User: The target is a bacterial regulatory helix-turn-helix protein of the AraC family, from Bacteroidales.

Target sequence: MSSTAYSSTNSTVESNEPVSKVYTYLFNHYKEKITLREIADYVKQNPSALCRYFRQRTDKSIFQCLAEIRVEHACKLLSYSNLSVSQIAYESGYGNVPYFIKQFESVTQHTPKEYRNQIENIK

Starting minibinder: SEEEEERERKIFKALLEMFQKLKQFFKKQDRDFAKSKKKVNPGFSSKIVAKIQLKMFLRLLRVFLREN

Structure prediction before any mutation:
């Protein structure tokens, strides 16, 4: 009696460079809490090795790139909704509003309040 | 070498896929926010958002260039 479970042997998708895989994961999950281990599991690499490789290739950490994605989304929420800054932080994947404000300032050079105010008051 | 050239082709294909995914991501955002009824002055916010998006595109291009 032989068990024959080799029907899955011929997948050869090898076009997935590790930086590309990281970005795919970030685009699909940025609104949620993300850990390095989750990203590394998706990319199928050791977490420390992935961090070094990503920074070597991009000159940024994975989490700096995540902040750009989240803040870009937050900019659109500030522009197109009346959600509070606190609600926008949570909708953009942050669990800590003060930290969100700091990341937003780092990326945009403005606080979320200043950003929204300039959209509404620039004439 | 042939191995290095093949590696470069794989990286280039991955970059093209990622550029397409990045474009699709921003297009989806634009469609989602086009349903908004809130009128906005786009001048200030457009510049900041465009700068962030450009940084993402340039970062992906840099990955290709560092492979030579």

Every structure and binding outcome here is a computed prediction, with nothing measured.

Are A14L, V40L and R59P together predicted to undermine what the starting design does well?

Expert: Yes, they undermine it, so the start remains the running best. In the binder's second helix, R59 hydrogen-bonds to target Y23 and forms a salt bridge with E68. Proline supplies neither bond and tends to disrupt helices, making it a likely culprit. The other replacements also change partners: position 14 moves from target S15 to E17, and loop position 40 leaves S79 and Y80 for E120.

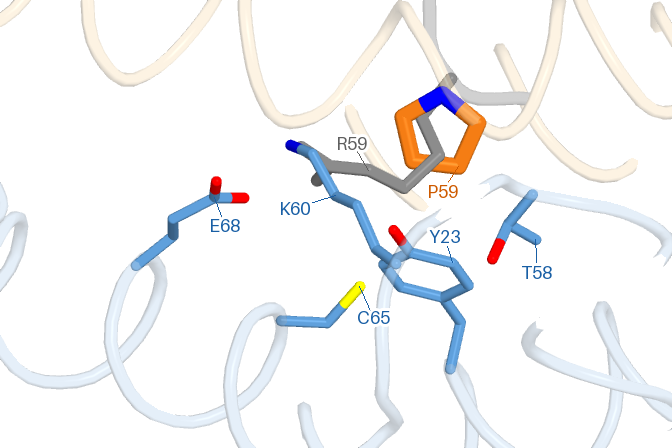
R59P beside target Y23, T58, K60, C65 and E68, with the old side chain gray, the new one orange and target residues blue. In every panel, a dashed line is a polar contact in that particular model; the text follows the consensus of the predictions, so the two can differ.

User: What's the predicted binding outcome of F25Y, K38Y and R59Y?

Expert: A large reduction. Y59 gives up arginine's bonds to target Y23 and E68 and meets K60 instead. In the binder's loop, Y38 loses lysine's hydrogen bonds to target S81 and N82, while neighbouring S36 releases target Y80. Y25, in the first helix, keeps target F27 and Y30 but loses I69. Any of these could contribute.

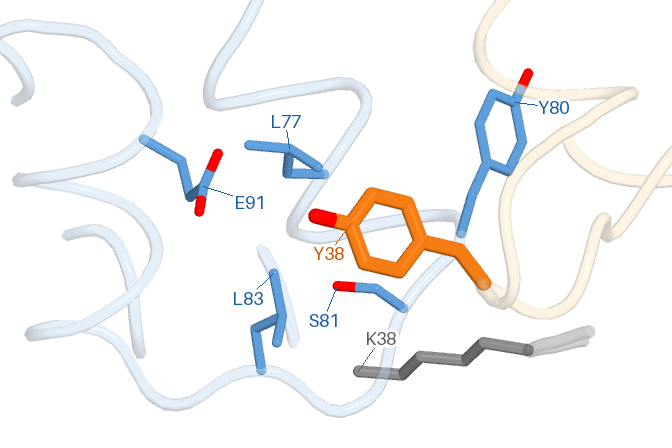
K38Y near target L77, Y80, S81 and L83, with the old binder laid onto the new pose.

User: Are F25M, K38Q and E67L expected to sacrifice binding strength?

Expert: Yes, predicted strength is sacrificed. The binder's F25 rests against target F27, Y30 and I69, whereas methionine reaches only F27. Q38 merely grazes target S79 and Y80, and L67, at the binder's tail, cannot keep glutamate's salt bridge to target R57.

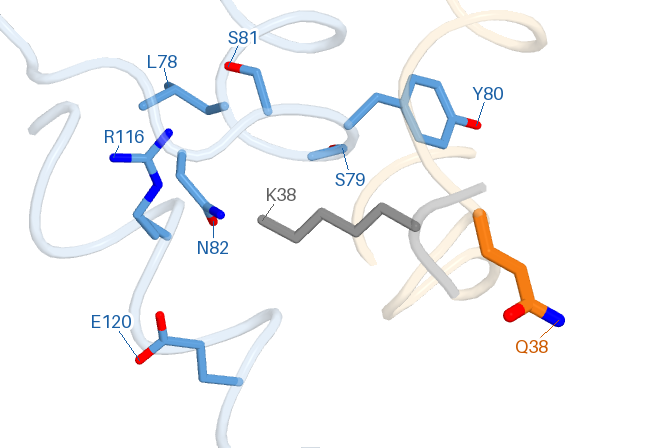
K38Q near target S79, Y80, S81 and N82.

User: Comment on whether L22M favours or disfavours binding in the predictions.

Expert: It favours predicted binding and becomes the running best. Leucine at this first-helix position touches target F27, and methionine keeps that contact while adding Y23. Its longer, flexible, sulfur-containing side chain probably fits better against both aromatic rings.

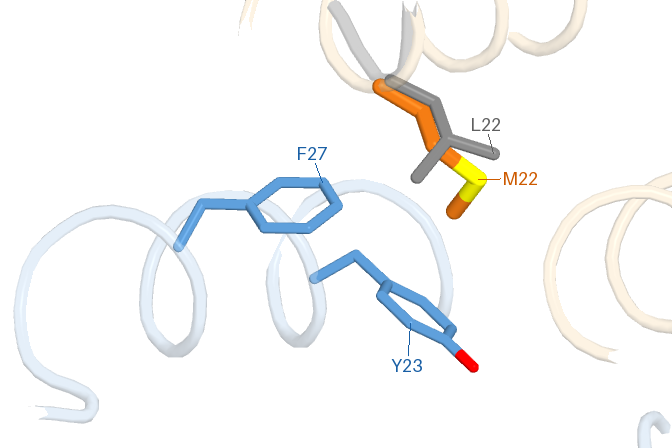
L22M beside target Y23 and F27.

User: If I52K were made, would you expect a stronger or weaker binder?

Expert: Much weaker in the prediction, which no longer places the binder reliably. In the second helix, I52 lies against target E68, E72 and V107. Those glutamates might seem to invite lysine, but the site probably needs a compact nonpolar group against their carbon stems and the valine.

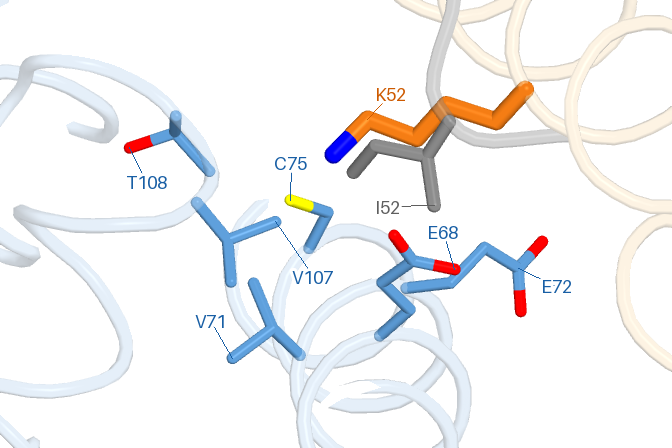
I52K near target E68, E72 and V107, with the mutant laid onto the earlier pose.

User: Are E17Y, F25M and K38F predicted to undermine the running best?

Expert: Yes, severely. The binder's Y17 picks up target E14, but M25 again reaches only F27. F38 touches target Y80 and S81 without lysine's hydrogen bonds to the backbone of L78 and S81, and binder S36 loses its bond to Y80. The added rings apparently cannot make up for these losses.

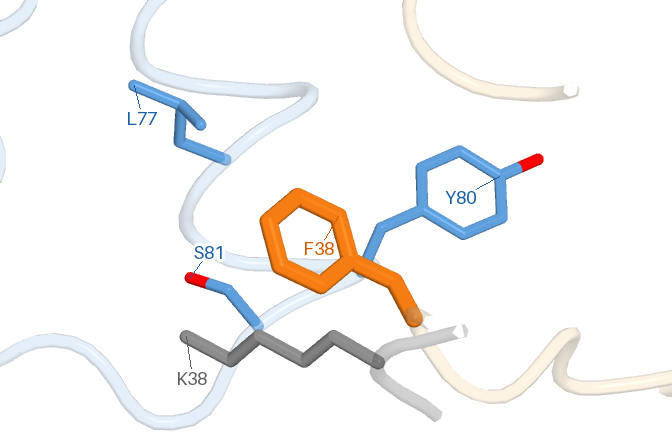
K38F near target L77, Y80 and S81, with the old binder laid onto the new pose.

User: What's the modelled binding outcome of A14S?

Expert: No meaningful shift, so the running best keeps alanine. The binder's A14 only brushes target S15 and S20, and serine does much the same, also grazing E17. This edge position seems to accept either small side chain.

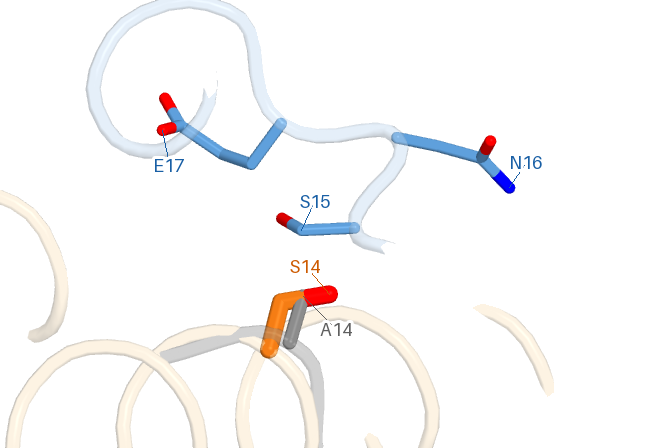
A14S near target S15, N16 and E17.

User: Do F33W, F44Y and L60K sacrifice predicted binding strength?

Expert: Yes, heavily, and the mutant has no dependable bound arrangement. In the running best, F33 nestles among target H73, K76, L77 and Y80, F44 meets H110, Y115 and Q118, and L60 touches Y23. Extra bulk, a hydroxyl or a charge could each disturb these close fits, and their effects cannot be separated.

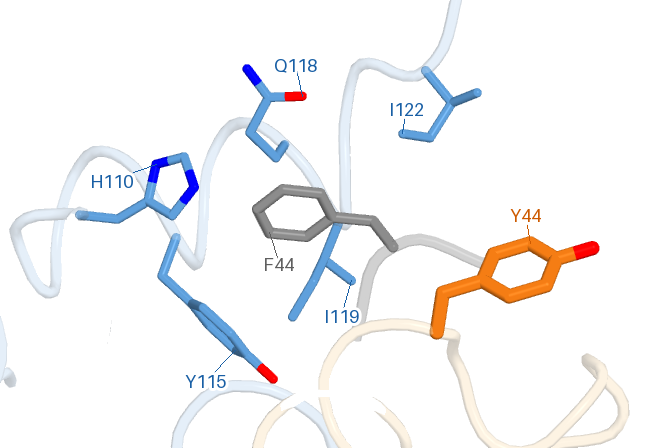
F44Y near target H110, Y115 and Q118, with the mutant laid onto the earlier pose.

User: Comment on whether F26W with S45D is expected to favour or disfavour binding.

Expert: The pair disfavours predicted binding. The binder's F26 lies against target E72, which tryptophan only skims, and D45 has a looser contact with target Y115 than serine has. Binder M22 also loses target Y23, while S36 and K38 lose contacts with Y80. The binder may sit differently, though neither replacement can be singled out.

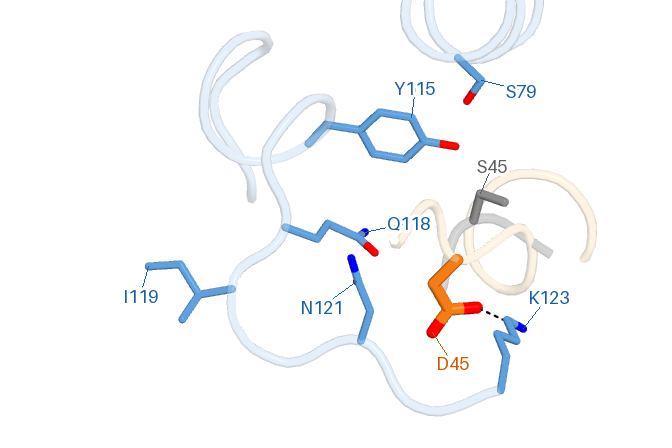
S45D near target S79, Y115 and Q118.

User: With F26L and K55L, would the modelled binder be stronger or weaker?

Expert: Much weaker. L26 hardly reaches target E72, and position 55 loses its faint contact with E68. Nearby, binder M56 leaves target E68 and I69, and R59 loses its hydrogen bond to Y23. The phenylalanine ring may help seat both helices, although K55L could share the blame.

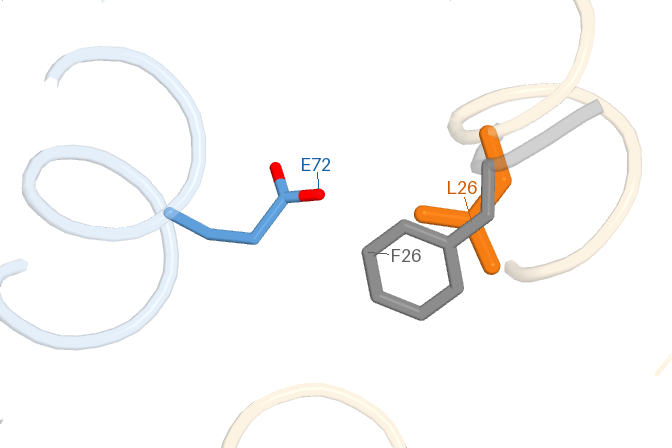
F26L beside target E72.

User: Are F25I, D30E and V63I predicted to undermine the running best?

Expert: Yes, greatly. I63 adds target T58 to valine's contacts, but I25 loses Y30 and I69, and E30 drops aspartate's salt bridge to K76. The binder's Q29 also loses its hydrogen bond to target E72, and F33 loses H73, suggesting a looser first helix.

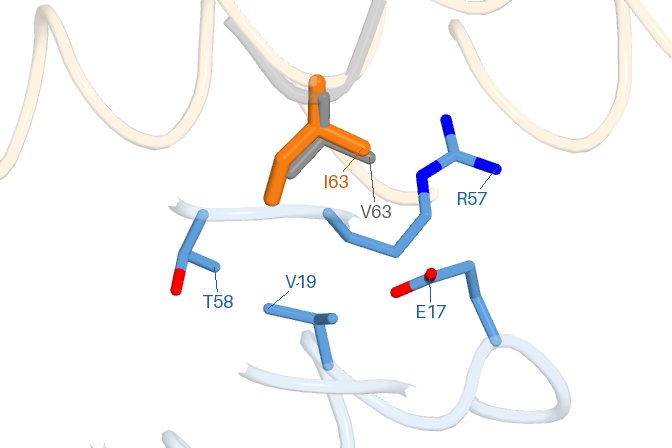
V63I near target E17, V19, R57 and T58.

User: What's the computed binding outcome of F33V with V63K?

Expert: A large reduction, with the binder's placement left uncertain. Valine is probably too small to fill F33's site among target H73, K76, L77 and Y80. Lysine at 63 puts a positive charge where valine lies against target V19 and the positive R57. Either could be enough.

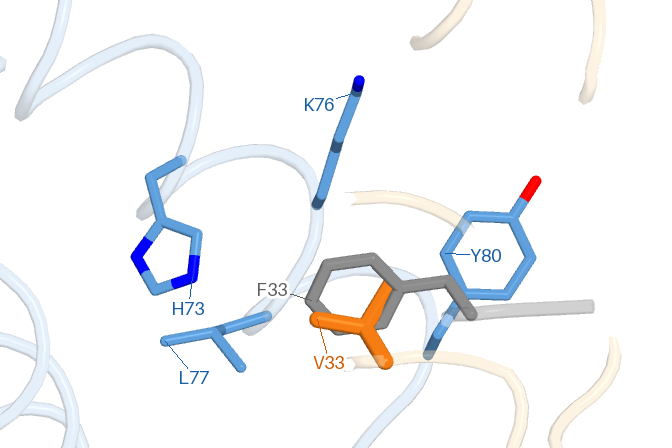
F33V near target H73, K76, L77 and Y80.

User: Would A14S, D30E and I52V be expected to sacrifice binding strength?

Expert: Yes, predicted strength falls. S14 hydrogen-bonds to target S15, and that replacement is neutral alone, so suspicion rests on the others. E30 again loses the salt bridge to target K76. V52 keeps target E68, E72 and V107, but may fill the space less fully than isoleucine.

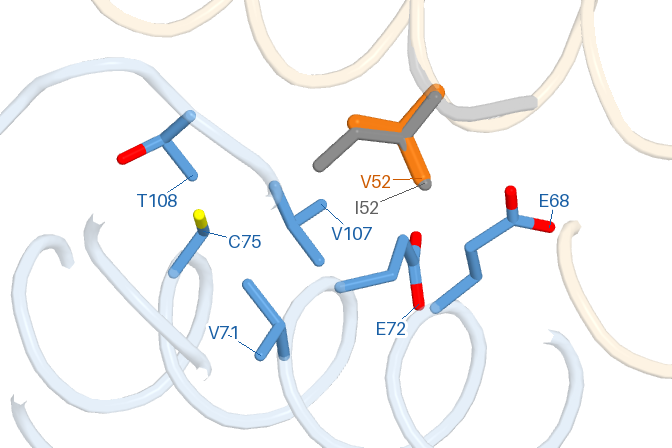
I52V near target E68, E72 and V107.

User: Comment on whether P42S with S45D favours or disfavours modelled binding.

Expert: The pair favours it and joins L22M in the running best. At the start of the second helix, S42 lightly touches target I119, where proline has no lasting contact. D45 hydrogen-bonds to target S79 and rests against Y115 and I119, though binder V40 loses Y80. Since S45D also appears in the weaker F26W mutant, its value may depend on context. Perhaps removing proline lets the helix end settle.

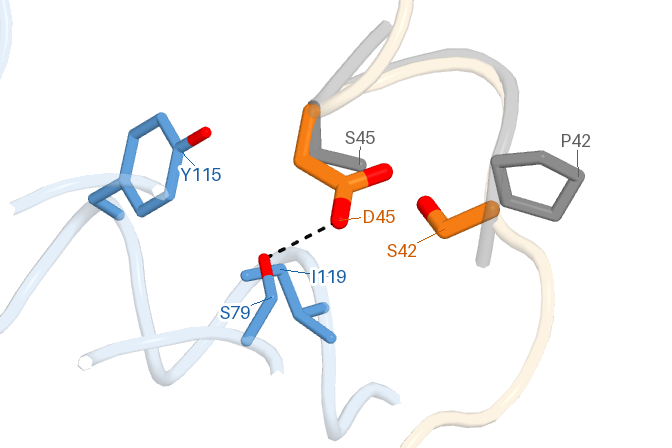
S45D and P42S near target S79, Y115 and I119.

User: If L60P were made, would you predict a stronger or weaker binder?

Expert: Weaker. The binder's L60 touches target Y23, and proline loses that contact. It also lacks the backbone NH that a helix needs, so distortion may explain why binder R62 loses its salt bridge to target D59 and V63 leaves V19.

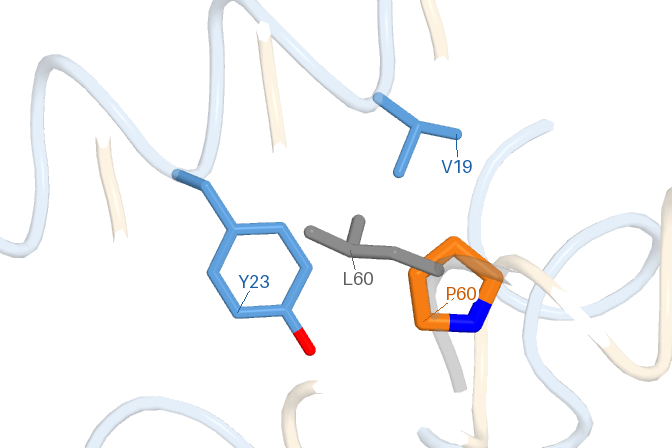
L60P near target V19 and Y23.

User: Are M18S, V49T and Q53R predicted to undermine the running best?

Expert: No, they build on it, and all are carried forward. S18 trades methionine's contacts with target Y23 and F27 for a hydrogen bond to S20. T49 keeps target E72 and K76 and adds C75. R53 turns a hydrogen bond with target E72 into a salt bridge, despite the like charge of nearby K76. The binder's loop also engages target I119, through V40 and an N41 backbone bond. The salt bridge plausibly helps, but the credit belongs to the set.

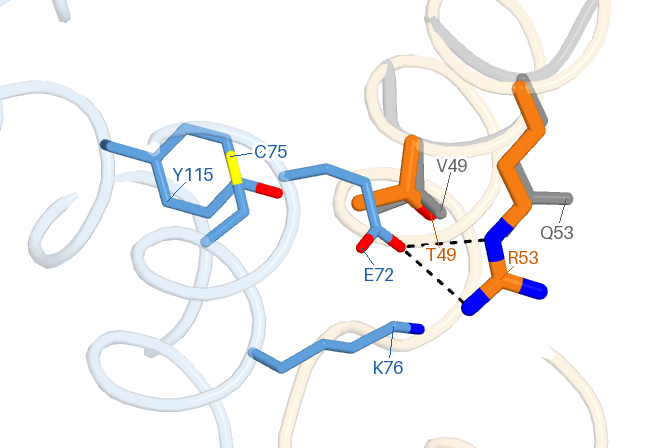
V49T and Q53R near target E72, C75, K76 and Y115.

User: What's the predicted binding outcome of F26L with D30L?

Expert: A large reduction, leaving no trustworthy model of the complex. Leucine again replaces the ring against target E72, and L30 removes a negative charge near target K76. D30 only brushes that lysine by now, so F26L is the likelier cause, though it is never tested alone.

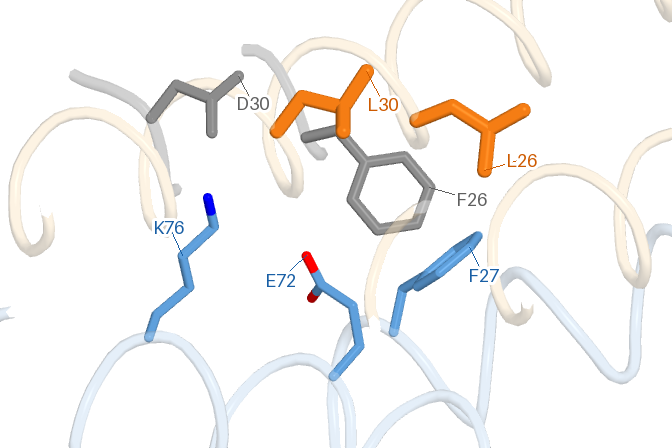
F26L and D30L near target F27, E72 and K76, with the mutant laid onto the earlier pose.

User: Do K13F, F25I and I48K sacrifice binding strength in the predictions?

Expert: Yes, a great deal. Position 13 stays clear of the target, I25 loses target Y30, and binder F26 slips from E72. K48 hydrogen-bonds to target H110 and the backbone of T108, but brings a charge to where isoleucine fits against T108 and Y115. The new bonds apparently don't offset the poorer packing.

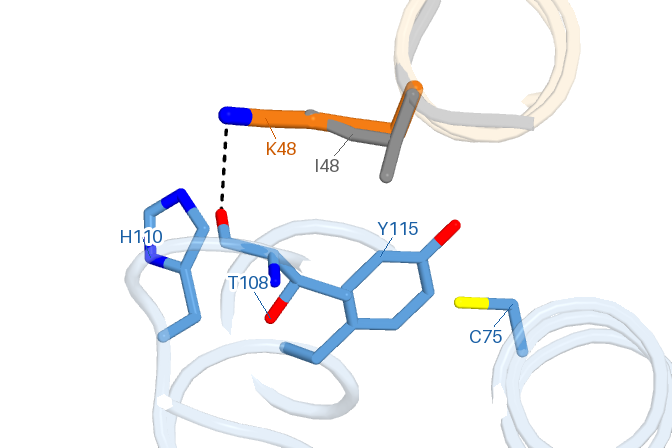
I48K near target C75, T108, H110 and Y115.

User: Which design is best overall, and what does this target want?

Expert: The best carries M18S, L22M, P42S, S45D, V49T and Q53R. It is predicted to bind far better than the start, with a confidently modelled interface.

Final sequence: SEEEEERERKIFKALLESFQKMKQFFKKQDRDFAKSKKKVNSGFDSKITAKIRLKMFLRLLRVFLREN

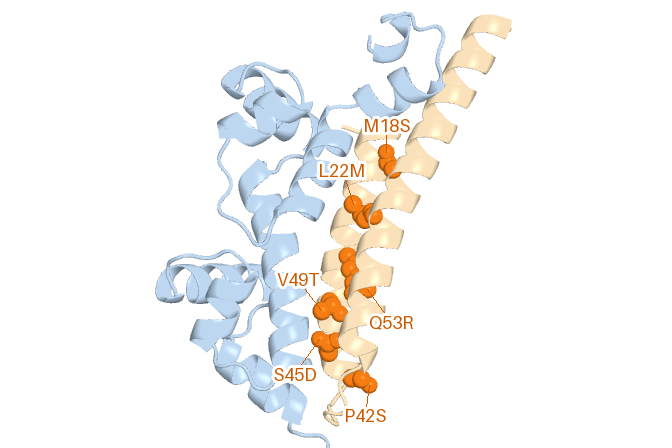
The final complex, with the target pale blue, the binder pale orange and side chains that differ from the start as orange spheres.

The predictions favour methionine at binder position 22, against target Y23 and F27, and isoleucine at 52, against E68, E72 and V107. These have the clearest support, along with leucine over proline at 60. Evidence from combined replacements favours keeping phenylalanine at 25, 26, 33 and 44, and isoleucine at 48.

Around these, the favoured polar contacts pair binder R53 with target E72, R59 with Y23 and E68, and D45 with K76, S79 and Y115. In the loop, binder S36, K38 and N41 hydrogen-bond to the target's backbone at Y80, S81 and I119.

The predictions disfavour proline within the second helix and lysine at nonpolar contact positions, even beside acidic target residues. Mutants that resize the contacting phenylalanines or replace K38 or R59 also consistently fare worse.